The target is a DUF2384 domain-containing protein from Bacillota.

Target sequence: MNNEELKHKIHSMASSTLTEEIYISPVGLLMKIGVLSAKDYEDWRCGRVPYLEKVCKANLRKLSFIMKELRAYALENQLKPSWTAYNRWGVKGKKIPLRFSKSGDALIEKAYATHYVANTANNVR

Starting nanobody, numbered sequentially along its chain: QLQLVESGGGLVQAGGSMRLSCAASRNTVNYQMGWHRQAPGKQRELVAKIYDDSTLLADSVKGRFTISRDNTKNTVYLQMNSLKVEDTAVYYCAAYDGDGYITYWGQGTQVTVSS

This is the structural model for those sequences.
């Protein structure tokens, strides 16, 4: 899939997500476009793998492109960025944050944990 | 640890109104919050969600219910108008972790709508 085809898929899946949810997440998008399987997502959420990018079916360059295009979509559609917690499932007591990137770079980690929230109410339907 | 406590349930006549409250033990600004309900013999279903200033309502309650929040009181509200017997259920407050996983539930409050 070339970058133009991937861009269209990203925008289509993001739009589709907002018909069902009030936000788009990078992780949720990766699952919708087929880069991240539900099984690998569960393994990551349970701490069975060291970081999310390790189980993504795309190289780091393509992941960076996907993240950039999602940010562009969010800006174009006036979505508000909002950080959220991603903690390991099944841990009692002190929360253990999950790691997204191979590098662990703080800006990349923050980018993966940023949800893009719709600023229009869906309760008028 | 986030603790959620629902209140405001009870008995109400059809066509009436009721407001449910969900008091959180700490700030919920970074959480998507929601209301679910479970009628007798049915599976728990989504009623409403709120994330930041944006809301989503189930089709069955659109136009009748409103979800809102007061961050200064760490409280989420469900305003229920034009209540129907079908709205009878235990109503649960929920807080979501990333990607929509419900990580905290309240204990529930009973809403009973009589004809």
């Amino acid at each position: 899939m070339n970058n133009e085809e991937l861009k269209h898929k990203i925008h289509s899946m993001a739009s589709s997500t907002l018909t069902e949810e009030i936000y788009i997440s990078p992780v949720g998008l990766l699952m919708k476009i087929g880069v991240l399987s539900a099984k690998d997502y569960e393994d990551w959420r349970c701490g069975r793998v060291p970081y999310l990018e390790k189980v993504c079916k795309a190289n780091l360059r393509k992941l960076s492109f996907i993240m950039k295009e999602l940010r562009a979509y969010a800006l174009e559609n006036q979505l508000k960025p909002s950080w959220t917690a991603y903690n390991r499932w099944g841990v009692k007591g002190k929360k253990i944050p999950l790691r997204f990137s191979k590098s662990g770079d703080a800006l990349i980690e923050k980018a993966y944990a940023t949800h893009y929230v719709a600023n229009t109410a869906n309760n008028v339907r | 640890q986030l603790q959620l406590v629902e209140s405001g349930g009870g008995l109400v006549q059809a066509g009436g109104s009721m407001r449910l409250s969900c008091a959180a033990s700490r700030n919920t600004v970074n959480y998507q919050m929601g209301w679910h309900r479970q009628a007798p013999g049915k599976q728990r279903e989504l009623v409403a969600k709120i994330y930041d200033d944006s809301t989503l309502l189930a089709d069955s309650v659109k136009g009748r219910f409103t979800i809102s929040r007061d961050n200064t009181k760490n409280t989420v509200y469900l305003q229920m108008n034009s209540l129907k017997v079908e709205d009878t259920a235990v109503y649960y407050c929920a807080a979501y972790d990333g990607d929509g996983y419900i990580t905290y539930w309240g204990q529930g409050t009973q809403v009973t709508v009589s004809s």

All structures and binding outcomes here are predicted, not measured.

## Design 1

Q: Is it correct to say that mutating the binder's Asn30 to Ser and Leu57 to Tyr improves on the starting nanobody?

A: Correct; predicted binding improves, and this becomes the incumbent, the best design so far and the base for the next. In CDR1, Asn30 only grazes target Trp83 and Thr84, and Ser30 has no lasting contact. Position 57 in CDR2 has none before or after, so the contacts do not explain the gain.

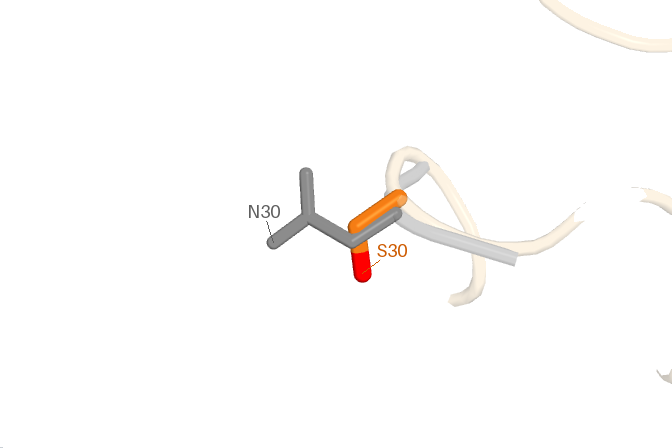
Asn30 to Ser, with the old side chain gray and the new one orange; target residues, blue in other close-ups, are too distant to draw. The close-ups each come from a single predicted structure, whose polar contacts are dashed; only those that persist from model to model count as bonds in the text.

## Design 2

Q: Would Lys49 to Arg and Ile50 to Val, both in CDR2, help or hurt the interaction?

A: Hurt, badly, by prediction, so the incumbent stays. Lys49 forms a salt bridge with target Glu21, hydrogen-bonds to the Glu20 backbone and rests against Ile22, which binder Ile50 merely brushes. The variant cannot be placed confidently. Arginine keeps the charge, but its broader tip may not fit; Val50 could also be responsible.

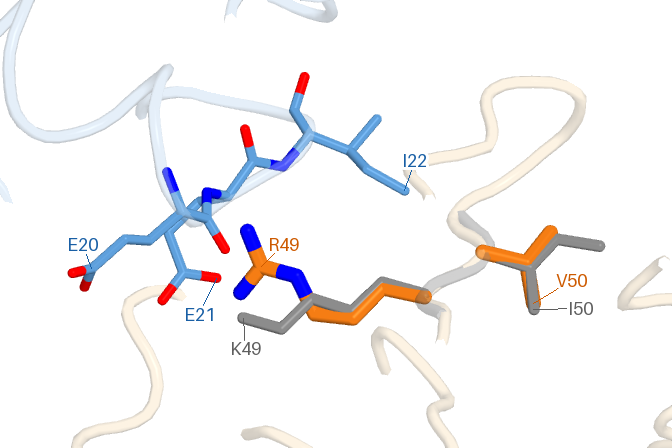
Lys49 to Arg and Ile50 to Val, overlaid on the earlier pose beside target Glu20, Glu21 and Ile22.

## Design 3

Q: Would Thr28 to Val with Gly98 to Glu bind more weakly than the incumbent, or more strongly?

A: Much more weakly, the prediction says, and no reliable complex emerges. Thr28 in CDR1 has no stable contact, while Gly98 in CDR3 skims target Tyr41 and Arg45. Glutamate could in principle pair with that arginine, but the loop may need glycine's small size or flexibility.

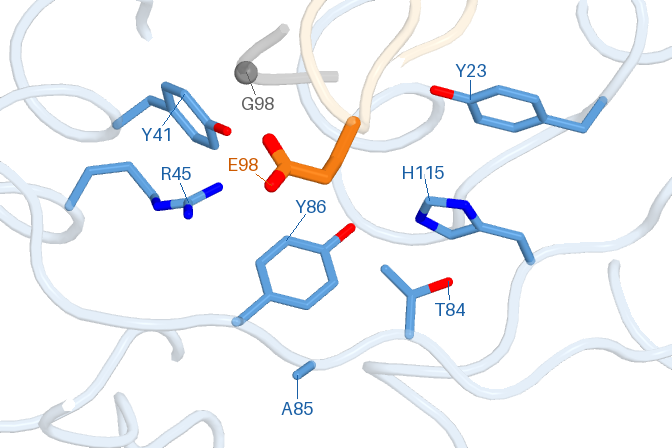
Gly98 to Glu, overlaid on the earlier pose near target Tyr23, Tyr41, Arg45 and Tyr86.

## Design 4

Q: Does Ser54 to Phe with Tyr96 to Asp weaken binding?

A: No, it greatly strengthens predicted binding, and both mutations carry forward. Ser54 in CDR2 hydrogen-bonds to the backbone of target Ala118. Phe54 instead nestles against target Ile22, Lys80, Val117 and Ala121, whose hydrocarbon surfaces suit a ring. In CDR3, Tyr96 has no steady partner, and Asp96 sits near the similarly charged target Glu21.

The binder also shifts: its framework Leu46 meets target Glu20, and its Tyr51 loses contact with target Val117 and a hydrogen bond to His115. Burying the ring plausibly drives the gain, though neither mutation is tested alone.

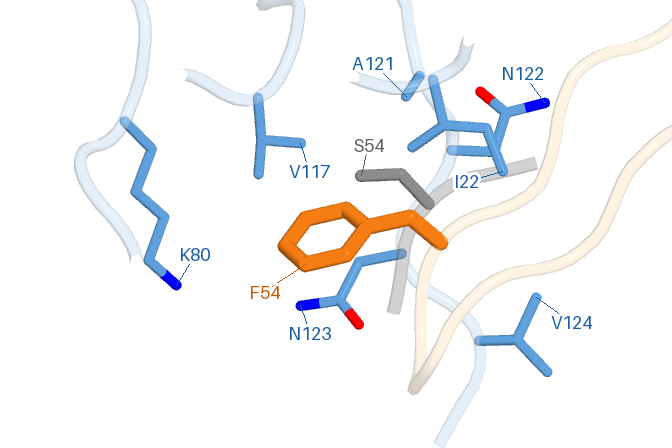
Ser54 to Phe among target Ile22, Lys80, Val117 and Ala121.

## Design 5

Q: Is it correct that Thr55 to Val with Asp99 to Met outperforms the incumbent?

A: Incorrect; it is predicted to fall far short. In CDR3, Asp99 hydrogen-bonds to target Ser25, Tyr41 and Tyr86 and pairs with Arg45. Met99 still lies against target Val27, Tyr41 and Tyr86 but makes none of those polar bonds, a likely cost. In CDR2, Val55 turns threonine's light touch into contact with target Asn122 and Val124, without rescuing the design.

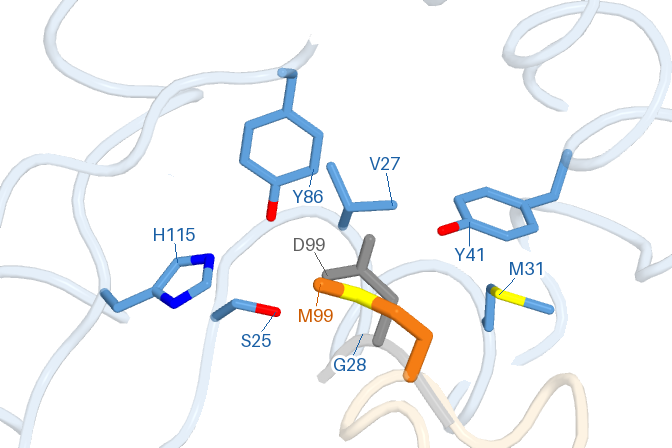
Asp99 to Met beside target Ser25, Val27, Tyr41 and Tyr86.

## Design 6

Q: Would Thr55 to Phe and Tyr101 to Lys help or hurt?

A: Hurt, by a wide predicted margin. Tyr101 in CDR3 lies across target Ala38, Tyr41, Glu42 and Trp89 and hydrogen-bonds to Glu42. Lys101 hardly reaches target Met31 and Ala38, suggesting that a flexible charged chain is a poor substitute for a flat ring. Phe55 gains only a backbone hydrogen bond with target Ala121.

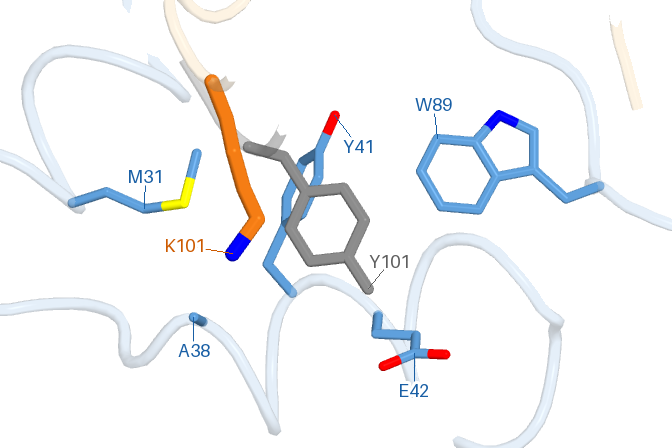
Tyr101 to Lys near target Met31, Ala38, Tyr41, Glu42 and Trp89.

## Design 7

Q: Would Gln32 to Glu with Asp53 to Ser make binding weaker or stronger?

A: Far weaker, as modelled, with no dependable placement. Gln32 in CDR1 hydrogen-bonds to target Glu21 and the Ile22 backbone and leans on Tyr23. Glutamate loses the amide donor and probably repels that target acid. Asp53 in CDR2 has little to lose, only glancing off target Asn122.

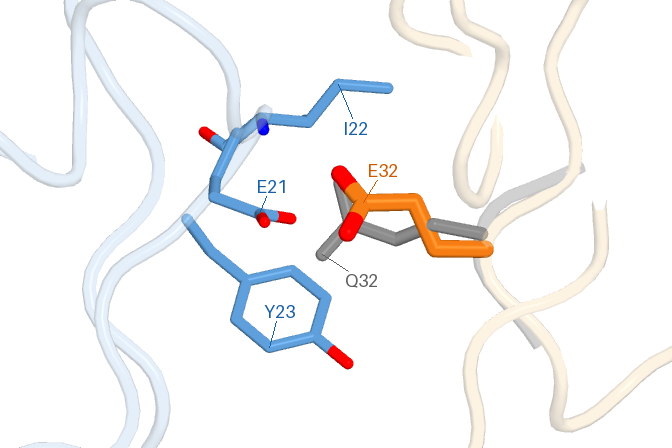
Gln32 to Glu, overlaid on the earlier pose beside target Glu21, Ile22 and Tyr23.

## Design 8

Q: Does Asp53 to Ser with Tyr101 to His weaken binding?

A: Yes, predicted binding falls, though less steeply than in design 7. His101 keeps most of tyrosine's contacts, including the hydrogen bond to target Glu42, but misses Trp89, perhaps because its ring is smaller. Ser53 gains contacts with target Asn123, Val124 and Arg125. Since Ser53 permits a defined complex here, Glu32 looks the likelier problem in design 7.

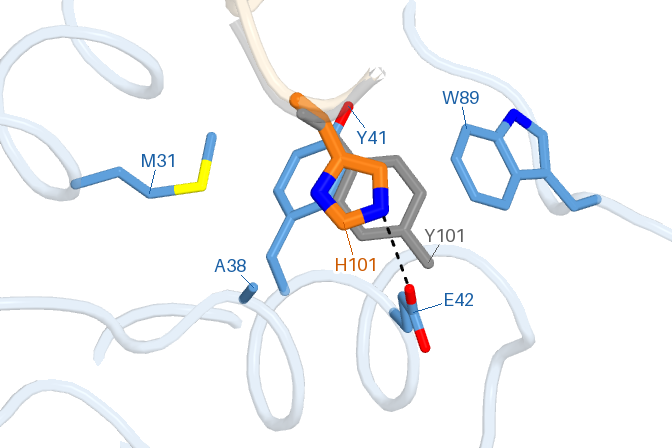
Tyr101 to His near target Ala38, Tyr41, Glu42 and Trp89.

## Design 9

Q: Is it correct that Thr55 to Glu with Leu56 to Asp beats the incumbent?

A: Incorrect; it underperforms heavily in prediction and finds no convincing pose. Thr55 touches the target only lightly, but its CDR2 neighbour Leu56 sits against target Glu20 and Glu21. Adding acids here probably trades that packing for repulsion.

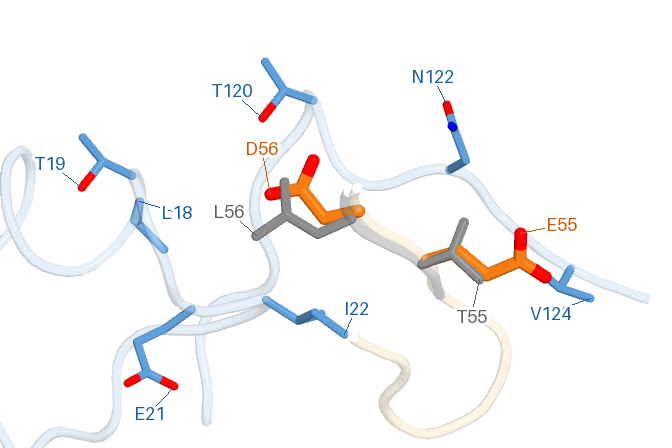
Thr55 to Glu and Leu56 to Asp, overlaid on the earlier pose near target Glu21, Ile22, Thr120 and Asn122.

## Design 10

Q: Would Leu56 to Val and Gly98 to Arg help or hurt?

A: Hurt; the computed loss is large and the placement uncertain. Valine may be too short to match leucine's contact with target Glu20 and Glu21. Gly98 bonds through its backbone to target Tyr23, and arginine would add bulk and positive charge near target Arg45. Either change could be at fault.

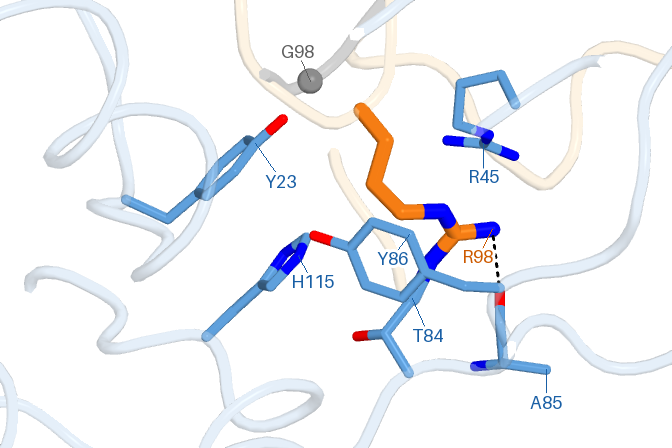
Gly98 to Arg near target Tyr23, Arg45, Thr84 and Tyr86.

## Design 11

Q: Would Tyr51 to Asn with Gly100 to Ser bind more weakly or more strongly?

A: Much more weakly is the expectation, with no trustworthy complex. Tyr51 in CDR2 covers target Ile22 and Tyr23, which small, polar asparagine probably cannot do. Gly100 makes no persistent contact, though replacing it could reshape CDR3.

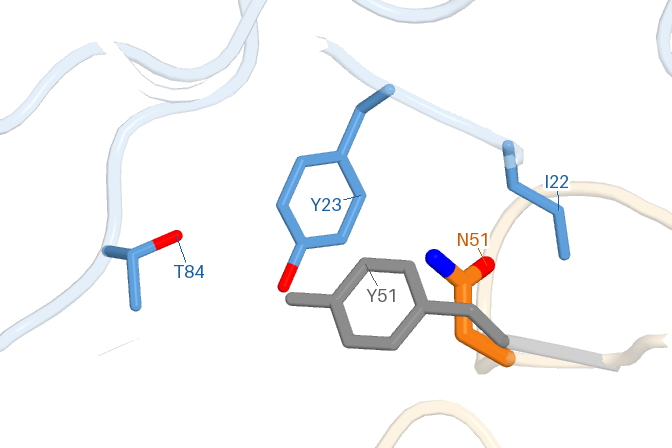
Tyr51 to Asn, overlaid on the earlier pose beside target Ile22, Tyr23 and Thr84.

## Design 12

Q: Does Ser30 to Arg with Phe54 to Trp weaken binding?

A: No, predicted binding strengthens, and this is the new incumbent. Trp54 keeps phenylalanine's partners and extends to target Asn122 and Asn123. Binder Asp53 gains a salt bridge with target Arg125, and binder Tyr101 reaches target Met31, although binder Gly98 loses its bond to target Tyr23.

Ser30 only brushes target Tyr23, while Arg30 lies near target Arg45, a seemingly unfavorable pairing. The larger ring is therefore the more plausible source of the gain, but its effect is not isolated.

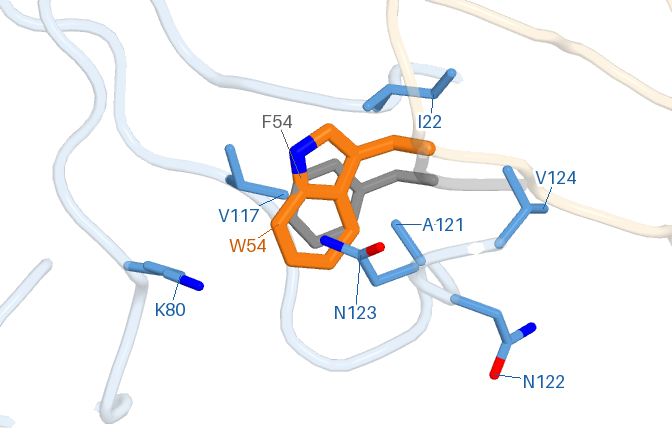
Phe54 to Trp among target Ile22, Lys80, Val117, Ala121, Asn122 and Asn123.

## Design 13

Q: Is it correct that Asp97 to Glu with Tyr101 to Phe outperforms the incumbent?

A: Incorrect; modelled binding is far poorer. Phe101 lacks the hydroxyl that bonds to target Glu42, and it rests only on target Met31 and Lys32. Where Asp97 grazes target Tyr23 and Tyr41, the longer Glu97 presses against target Tyr41 and Trp89. Even conservative mutations seem able to rearrange CDR3.

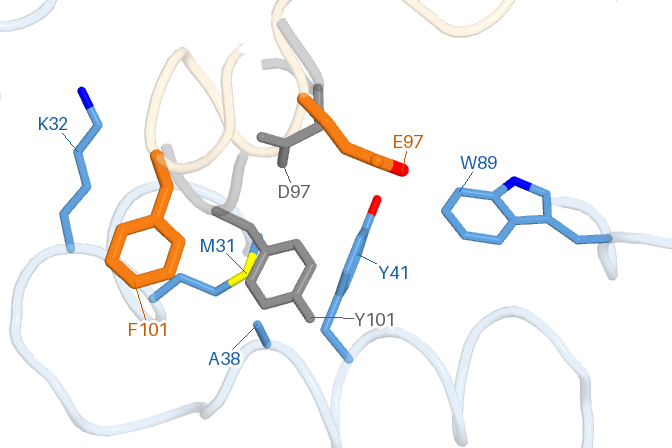
Asp97 to Glu and Tyr101 to Phe, with the old binder overlaid on the new pose, near target Met31, Lys32, Tyr41 and Trp89.

## Design 14

Q: Would Tyr51 to Leu and Tyr101 to His help or hurt?

A: Hurt severely, according to the prediction. The binder shifts, and neither new residue holds on to the target: position 51 leaves target Ile22 and Tyr23, and position 101 leaves the patch around target Tyr41. His101 stays engaged in design 8, so losing the ring at 51 may add to the damage.

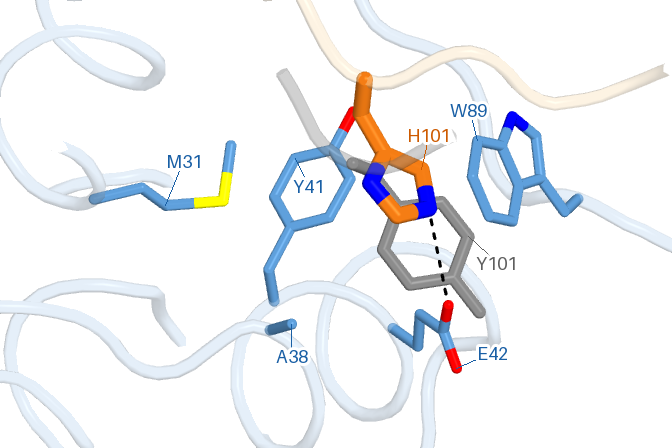
Tyr101 to His, shown with target Met31, Ala38, Tyr41, Glu42 and Trp89.

## Design 15

Q: Would Gln32 to Phe with Asp99 to Met leave binding weaker or stronger?

A: Far weaker in prediction, without a credible pose. Gln32 hydrogen-bonds to target Glu21 and Ile22, and Asp99 to target Ser25, Tyr41 and Tyr86. Nonpolar replacements probably leave those partners unsatisfied, echoing Met99 in design 5.

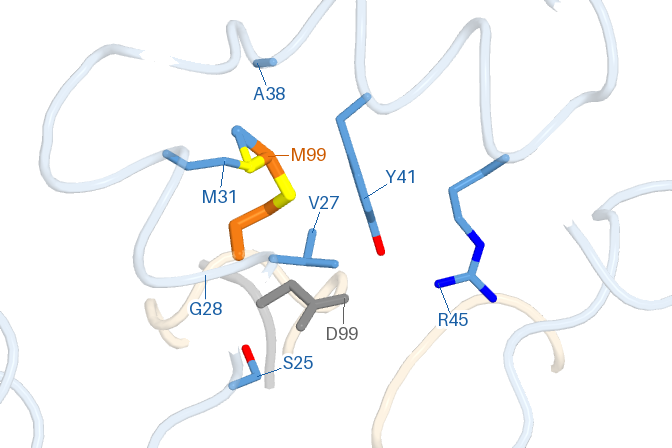
Asp99 to Met near target Ser25, Val27, Tyr41 and Arg45.

## Design 16

Q: Does Arg30 to Lys with Leu56 to Pro weaken binding?

A: Yes, computed binding drops sharply, and the arrangement is unresolved. Lysine preserves the charge near target Arg45, so suspicion falls on proline. It removes the leucine lying against target Glu20, Glu21 and Thr120 and may distort the CDR2 backbone.

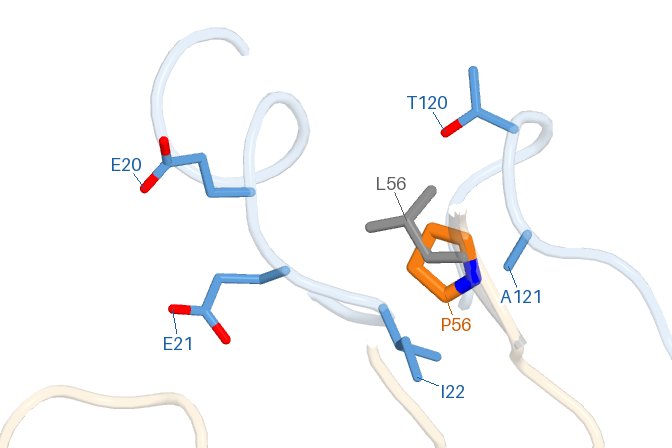
Leu56 to Pro, overlaid on the earlier pose beside target Glu20, Glu21 and Thr120.

## Design 17

Q: Is it correct that Trp54 to Gly with Tyr101 to His improves on the incumbent?

A: Incorrect; it is expected to bind far worse, and no clear complex is found. Glycine gives up the whole ring that contacts target Ile22, Lys80, Val117 and Ala121 through Asn123. Histidine may compound this by covering less of the surface around target Trp89.

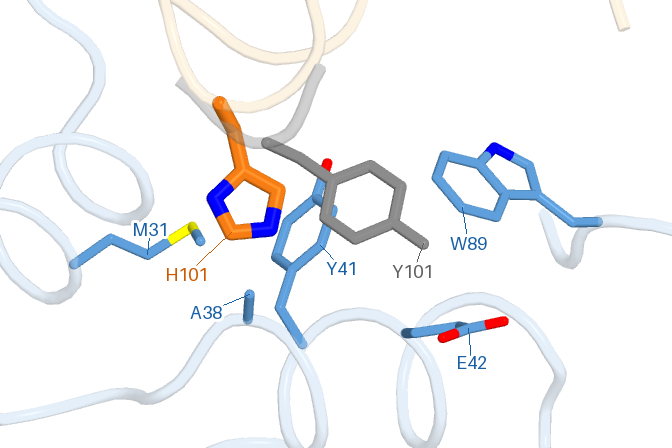
Tyr101 to His, overlaid on the earlier pose near target Ala38, Tyr41, Glu42 and Trp89.

## Design 18

Q: Would Asp96 to Tyr and Tyr101 to Lys help or hurt?

A: Hurt greatly, as predicted, with no secure placement. Restoring Tyr96 removes a negative charge near target Glu21, but Lys101 sacrifices the ring lying on target Tyr41 and Trp89, as in design 6. That loss could explain the result, leaving the value of Asp96 unsettled.

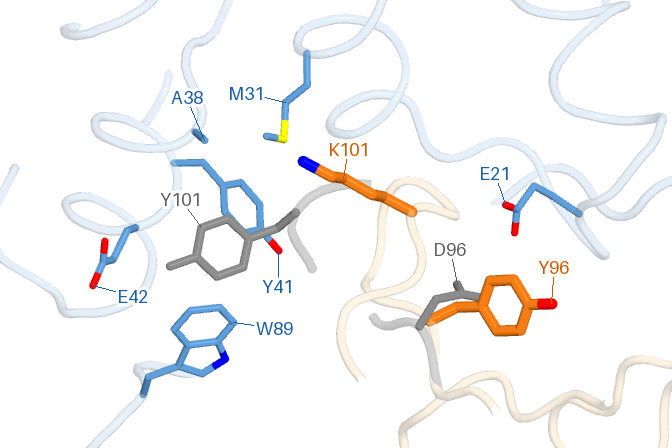
Asp96 to Tyr and Tyr101 to Lys, overlaid on the earlier pose near target Glu21, Tyr41, Glu42 and Trp89.

## What the target wants

Design 12 ranks best overall and is predicted to bind far better than the start. Its net mutations are Asn30 to Arg, Ser54 to Trp, Leu57 to Tyr and Tyr96 to Asp.

Final sequence: QLQLVESGGGLVQAGGSMRLSCAASRNTVRYQMGWHRQAPGKQRELVAKIYDDWTLYADSVKGRFTISRDNTKNTVYLQMNSLKVEDTAVYYCAADDGDGYITYWGQGTQVTVSS

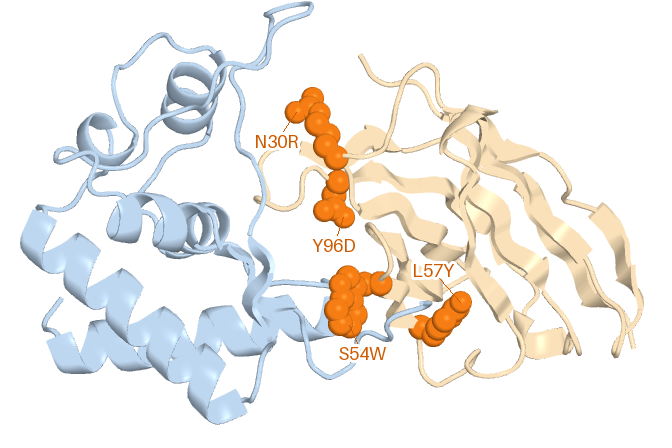
The final complex, with the target pale blue, the binder pale orange and side chains that differ from the start as orange spheres.

Because the mutations come in pairs, preferences at single positions are inferences. In CDR2, the predictions favor a large aromatic at 54, against target Ile22, Lys80, Val117 and Ala121. Along target Glu20 to Tyr23, they favor hydrogen-bond donors at binder Gln32 and Lys49, a ring at Tyr51 and leucine's nonpolar reach at 56.

In CDR3, they favor Asp99 for its polar bonds to target Ser25, Tyr41, Arg45 and Tyr86. They also favor Tyr101, whose ring spans target Ala38, Tyr41 and Trp89 while its hydroxyl meets Glu42.

The predictions disfavor designs with acids at binder positions 32 or 56, a nonpolar residue at 99, bulky charged residues at 98, or the ring removed from 51, 54 or 101. Even close substitutes, such as Arg49, Val56, Phe101 and His101, appear only in designs predicted to bind more weakly.